Researcher: This site mixes aromatic and aliphatic side chains with acids and bases, so a binder must cover greasy surface without burying unpaired charges. The target is a zinc finger ZPR1-type domain-containing protein from the TACK group, and the binder is a nanobody.

Target: MSDSVPQTKPVWTVIVQCPRCGGDMQVSDYIYEMPIVGKVLISSGKCVKCGYRHSDARAMESHGPQRLVLRVEGPEDLNALVIRSSSASIRMPELGVEINPGPAAQGFITTVEGVLDRVLQVLDALRDDPDVNKEEWARRRREVVEAKEGKRKFTFIIEDPEGVSRIVSDKAERERLYSGYIA

Starting nanobody: QVQLQESGGGLVQAGGSLRLSCTTSGFTSNIFVLSWFRQAPGEEREFVGAKIVIFDGTTYADSVEGRFTISRDNAKNTFYLQMNSLKTEDTAVYYCARARNINALTYSEEDYDVWGQGTQVTVSS

The two are predicted to dock like this:
Amino acid sequence: MSDSVPQTKPVWTVIVQCPRCGGDMQVSDYIYEMPIVGKVLISSGKCVKCGYRHSDARAMESHGPQRLVLRVEGPEDLNALVIRSSSASIRMPELGVEINPGPAAQGFITTVEGVLDRVLQVLDALRDDPDVNKEEWARRRREVVEAKEGKRKFTFIIEDPEGVSRIVSDKAERERLYSGYIA
Amino acid sequence: QVQLQESGGGLVQAGGSLRLSCTTSGFTSNIFVLSWFRQAPGEEREFVGAKIVIFDGTTYADSVEGRFTISRDNAKNTFYLQMNSLKTEDTAVYYCARARNINALTYSEEDYDVWGQGTQVTVSS
Repeated sequence: MSDSVPQTKPVWTVIVQCPRCGGDMQVSDYIYEMPIVGKVLISSGKCVKCGYRHSDARAMESHGPQRLVLRVEGPEDLNALVIRSSSASIRMPELGVEINPGPAAQGFITTVEGVLDRVLQVLDALRDDPDVNKEEWARRRREVVEAKEGKRKFTFIIEDPEGVSRIVSDKAERERLYSGYIA
Repeated sequence: QVQLQESGGGLVQAGGSLRLSCTTSGFTSNIFVLSWFRQAPGEEREFVGAKIVIFDGTTYADSVEGRFTISRDNAKNTFYLQMNSLKTEDTAVYYCARARNINALTYSEEDYDVWGQGTQVTVSS
């Protein structure tokens, strides 16, 4: 039946200018088939001159502008698959978290818990910033850790005007957005 | 606690084959990448290949493509690196590693958050 495991090759590769240093950066796109989601496109690159990393991820099928909402109440919700494209925002209001789109935004495929790990990385980079209130930082960090450990419930929201982000969970709710919702 | 442990390294003649194992424990989901890296003496650690578990997809460095294969034994929580047509330049310490971000297809060791201890592979001429 099986002779060898199929090898994944990029479907195309392009040379672009690095947005940080202007040097050449090779960006490769890959297409994978996922259960439930269908085809997913992953973009990856690294500038050889300055080390800038390009990363994006998207479902190939667009659902149009949408909001995805998941109430995170237990381990199953923390393990839900998340596809976040660079065009999407992520919000977790109870945790005071916003991740915004933009030219430097990274798309990724991970779990809800994996998104919390990225938030902790950002918080930890701010530990020694003299403009950061240390008591507020510590409280916020504790809340995110508690959420990651399943000890604090919260709401996980993705808004994606391109409709190519996903939350894979039976509990996730999808709201179609029209132009009057974008603001 | 999430842990990885390699085994199966050893001495082998050029042209030979060897199979490394990476035993996993403490994993709670199939949303990850399992990769192999290697480090020759005096060199930086380099990417060998990756398996994206949920896609059953693999990718390999050009230097090993066609000779190395990553597979998984679902019953044993074990991943394998099958190394065929070995060359002396394949001599290195081999590490398995896990990344939580699936689009870490890759090449950069900083995307990996859990590492094994390494196993030595020596290919003699």

Modeller: Whether a swap helps or hurts binding is a computed prediction, like every structure here, and no measurement confirms it. Numbering is sequential along each chain, not an antibody scheme. Each mutant is built on and compared with the baseline, the best design so far.

Researcher: What does R to L at position 100, in CDR3, do?

Modeller: R100 hydrogen-bonds to target T111 and forms salt bridges with target E113 and D117. Predicted affinity is lower, and the mutant has no reliable pose. Leucine presumably leaves those acids without a partner.

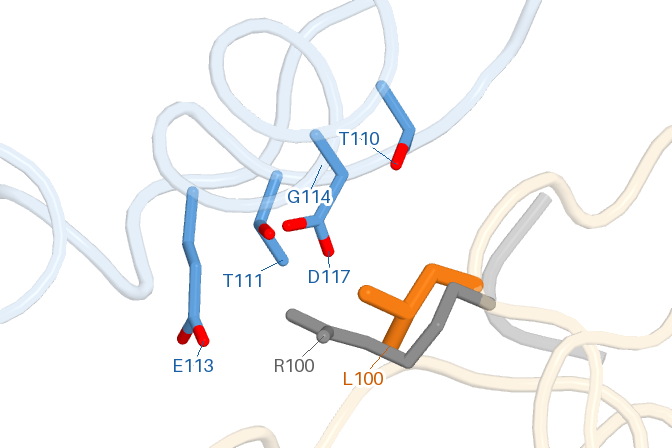
R to L at position 100 near target T111, E113 and D117, with the old side chain gray, the new one orange and target residues blue. The close-ups each come from a single predicted structure, whose polar contacts are dashed; the text counts only contacts that most of the models share.

Researcher: And F to M at position 55, in CDR2, with E to D at position 110, in CDR3?

Modeller: F55 rests against target Y32 and M34, while E110 pairs with target K46 and R53. The combination is predicted to be tolerated, without gain, so the baseline stays. M55 keeps both contacts and adds target I42, and binder I54 reaches target P35, but the shorter D110 loses its salt bridges. These effects may cancel.

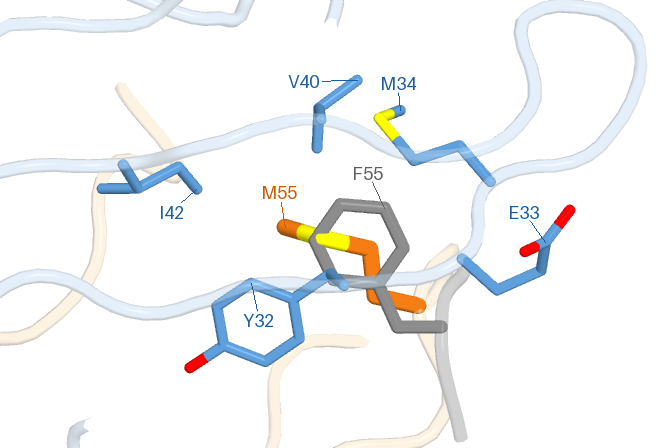
F to M at position 55, near target Y32, M34 and I42.

Researcher: What about F to W at position 55?

Modeller: This enlarges the ring lying on target Y32 and M34, and is computed to be unfavorable. No dependable pose emerges; tryptophan may be too bulky here.

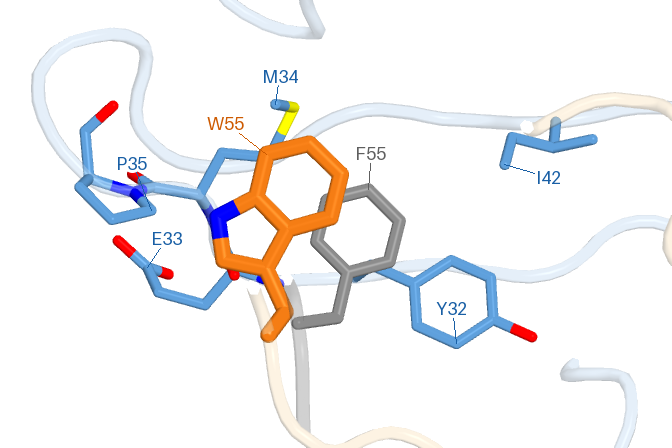
F to W at position 55, overlaid on the baseline pose beside target Y32, M34 and P35.

Researcher: G to D at position 57, in CDR2?

Modeller: G57 only grazes target T8. Predicted affinity increases greatly, and this becomes the baseline. D57 nestles against target Q7, T8 and Y32, hydrogen-bonding to the tyrosine and to the backbone of the other two. It probably anchors that target loop beside the strand.

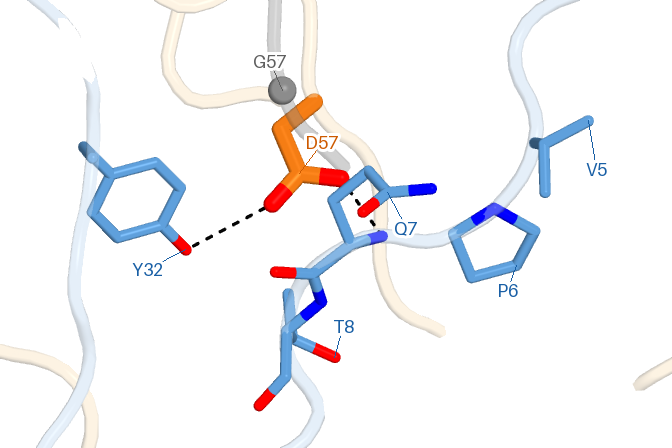
G to D at position 57, near target Q7, T8 and Y32.

Researcher: How does D to A at position 113, in CDR3, fare?

Modeller: Binder D113 sits near another acid, target D117. The swap is predicted to be severely damaging. A113 makes no lasting contact, the pose moves, and binder I31 and D57 lose some contacts. Removing repulsion would ordinarily help, so the local contacts don't explain this.

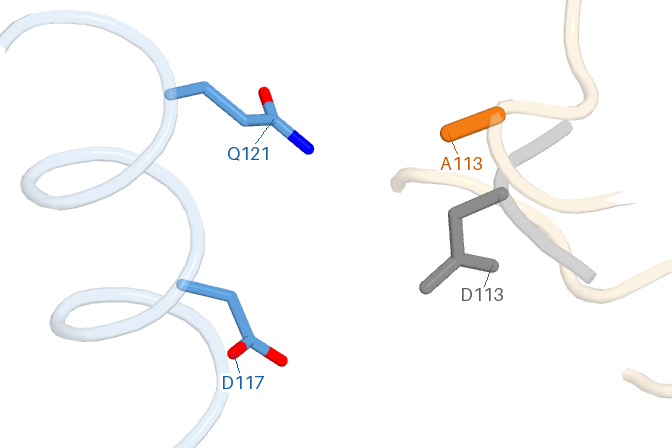
D to A at position 113, near target D117 and Q121.

Researcher: T to A at position 59, in CDR2?

Modeller: T59 leans on target T8. Predicted affinity is about unchanged, and the baseline keeps threonine. Alanine gives up the contact, which apparently matters little.

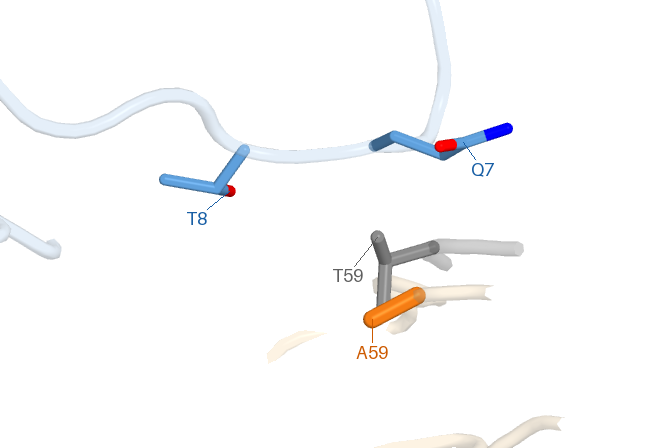
T to A at position 59, near target Q7 and T8.

Researcher: What about F to G at position 55 with L to K at position 105, in CDR3?

Modeller: F55 covers target Y32, M34 and V40; L105 touches target Y30, and its backbone hydrogen-bonds to target S44. This mutant is expected to be a much weaker binder and cannot be placed reliably. Lost hydrophobic cover, a charge beside the greasy patch, or both could be responsible.

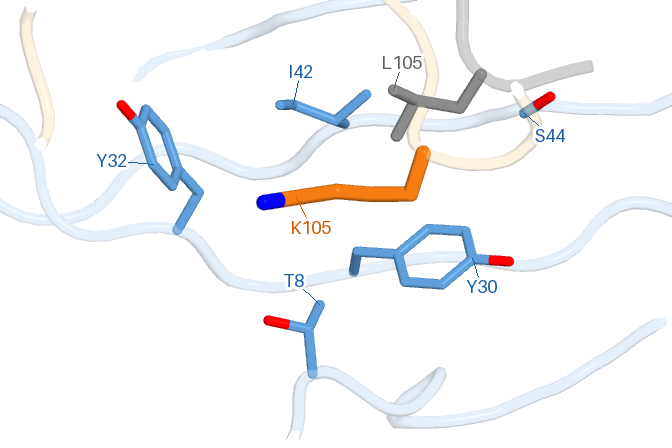
L to K at position 105, near target Y30, Y32 and S44.

Researcher: D to Y at position 56 and D to M at position 57, both in CDR2?

Modeller: D56 has no stable partner, whereas D57 hydrogen-bonds to target Q7, T8 and Y32. Predicted affinity decreases sharply. Y56 finds no partner either, and M57 retains only packing against target Y32, though binder I54 gains target P35. The missing hydrogen bonds are a plausible cause.

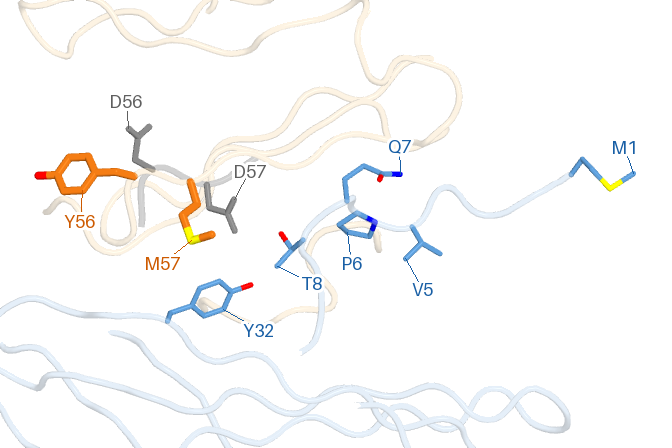
D to Y at position 56 and D to M at position 57, near target Q7, T8 and Y32.

Researcher: And D to N at position 56 with R to K at position 100?

Modeller: D56 is unengaged; R100 bridges target E113 and D117, hydrogen-bonds to target T110 and T111, and touches target G114. Predicted affinity is lower. N56 stays unengaged, while K100 keeps both salt bridges but loses the hydrogen bonds and approaches the positive target K148. Charge alone seems insufficient, although the swaps aren't separated.

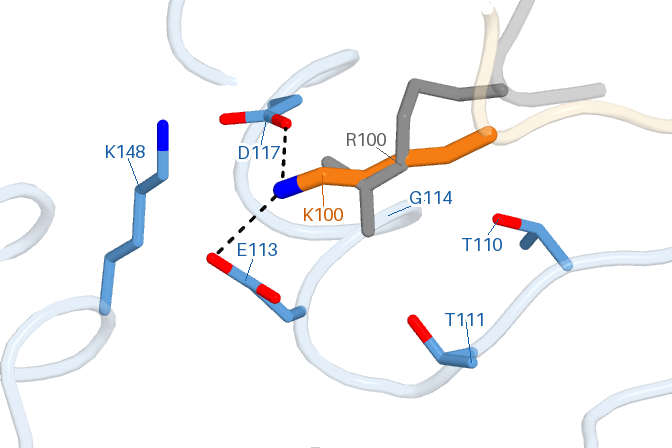
R to K at position 100, near target E113, D117 and K148.

Researcher: N to E at position 101 with A to P at position 104, both in CDR3?

Modeller: N101 lies against target F108, and A104 has no consistent contact. The pair is predicted to be advantageous and joins the baseline. E101 keeps that contact and adds a salt bridge to target R118; P104 settles onto target Y30, Y32 and I42. Either charge pairing or the ring's packing could supply the gain.

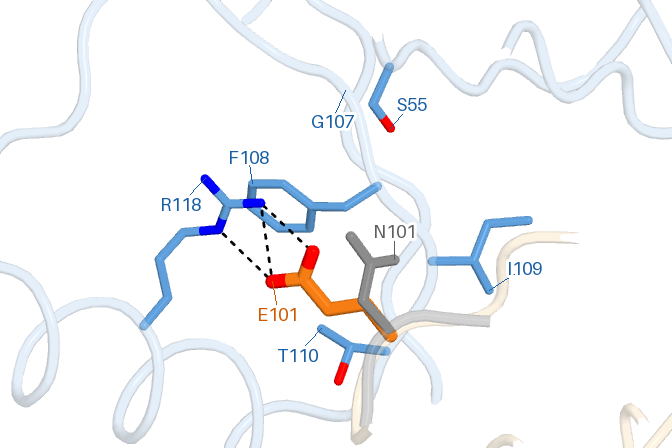
N to E at position 101, near target F108 and R118.

Researcher: What of E to F at position 101 with I to L at neighboring position 102?

Modeller: E101 engages target F108 and R118, while I102 meets target I109 through packing and a backbone-to-backbone hydrogen bond. Predicted affinity holds about level, so neither swap is kept. L102 preserves both interactions, and F101 lies against target F108, T110 and R118, perhaps making up for the salt bridge.

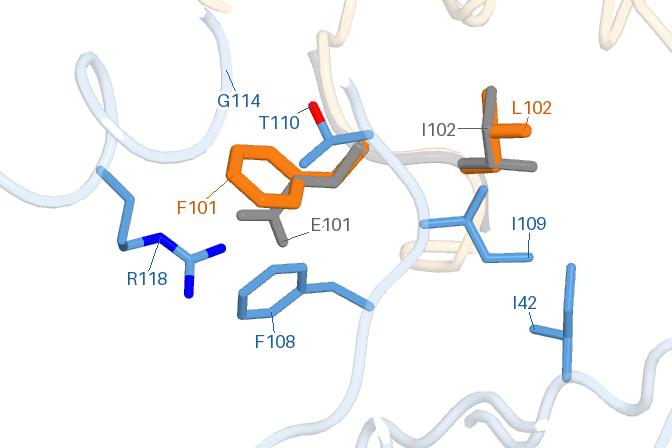
E to F at position 101 and I to L at position 102, near target F108, I109 and R118.

Researcher: F to V at position 55 with L to G at position 105?

Modeller: F55 contacts target Y32 and M34, and L105 contacts target Y30 and S44. The mutant is computed to be favorable and becomes the baseline. V55 keeps both partners, while G105 just brushes target Y30. Binder I54 and E101 gain packing with target P35 and R118 respectively, though binder E110 loses target R53. Smaller side chains may let the loops seat better.

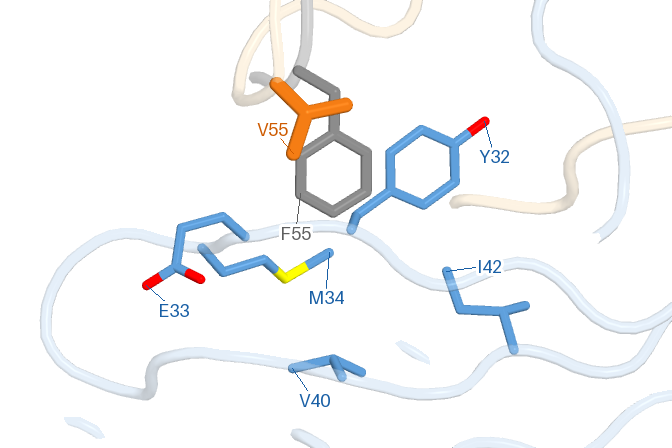
F to V at position 55, near target Y32 and M34.

Researcher: T to V at position 28, in CDR1, with S to F at position 108, in CDR3?

Modeller: T28 hydrogen-bonds to target N79, and S108 to target K46. Predicted affinity decreases. V28 hardly reaches its old partner, binder F108 lies against target K46 and R53, and binder R100 loses its bond to target T111. The new packing probably cannot repay the lost hydrogen bonds.

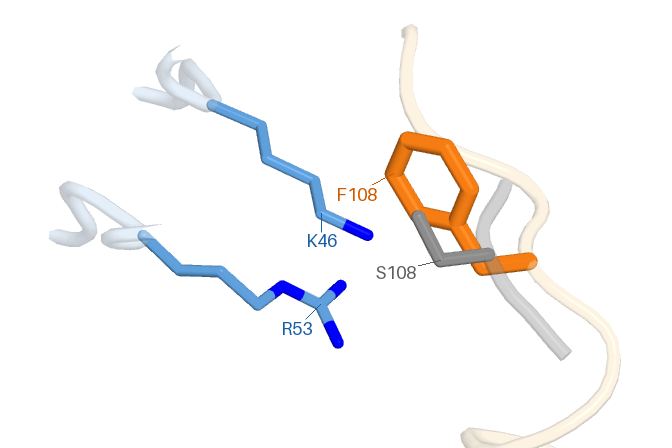
S to F at position 108, near target K46 and R53.

Researcher: How about E to R at position 101 with D to R at position 113?

Modeller: E101 pairs with target R118, and D113 lies near target D117. Predicted affinity is far lower. R101 contacts target S55 and F108 but sits close to the positive target R53 and R118. R113 reaches target Q121 and the backbone of target D117, while binder R100 loses its bridge to that acid. Repulsion and disrupted pairing may both contribute.

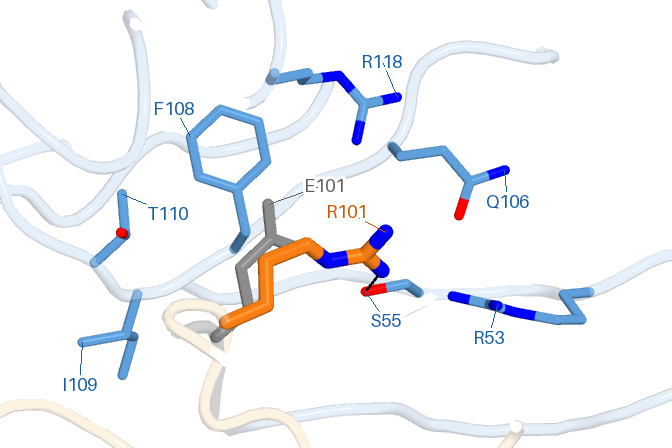
E to R at position 101, near target R53, S55, F108 and R118.

Researcher: D to W at position 57 with R to Y at position 100?

Modeller: D57 hydrogen-bonds to target T8 and Y32, and R100 holds target T110, T111, E113 and D117. This is computed to be strongly unfavorable. W57 rests on target Q7 and Y32, and Y100 lies along the target helix, hydrogen-bonding to its Q121. The pose shifts, and binder T28 releases target N79. Aromatic bulk seems a poor substitute for the original polar network.

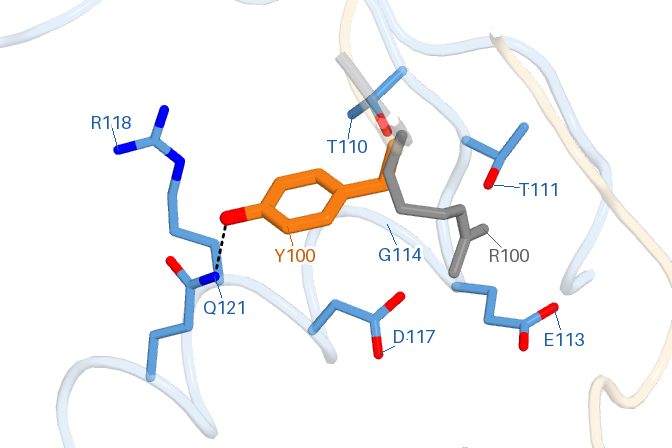
R to Y at position 100, near target G114, D117, R118 and Q121.

Researcher: Which design comes out best?

Modeller: The one carrying V55, D57, E101, P104 and G105. It is expected to be a much stronger binder than the start, with a confidently modelled interface.

Its sequence: QVQLQESGGGLVQAGGSLRLSCTTSGFTSNIFVLSWFRQAPGEEREFVGAKIVIVDDTTYADSVEGRFTISRDNAKNTFYLQMNSLKTEDTAVYYCARAREINPGTYSEEDYDVWGQGTQVTVSS

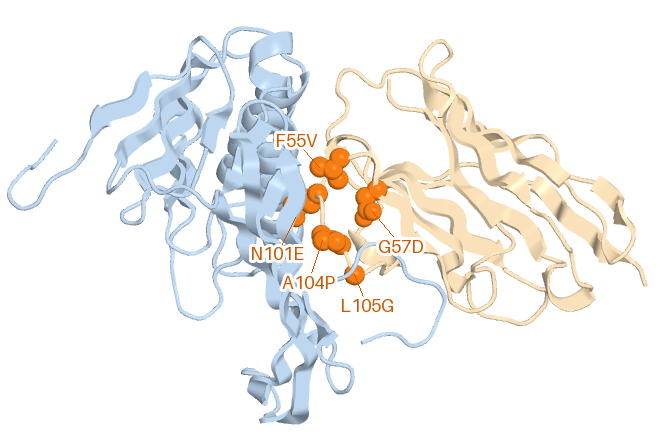
The final complex, with the target pale blue, the binder pale orange and side chains that differ from the start as orange spheres.

Researcher: What does this target want from a binder?

Modeller: The predictions favor two polar anchors: aspartate at 57 for target T8 and Y32, and arginine at 100 for target T111, E113 and D117. Over the hydrophobic strands, they favor compact residues, V55 and P104 alongside G105, though each arrives in a paired swap. Position 101 accepts glutamate or phenylalanine, and 102 an aliphatic residue whose backbone pairs with target I109. They also favor keeping hydroxyls at 28 and 108 and, for unclear reasons, binder D113.

They disfavor tryptophan at 55 and replacing either anchor. On evidence from paired swaps only, they also argue against glycine at 55 with lysine at 105, and arginines at 101 and 113.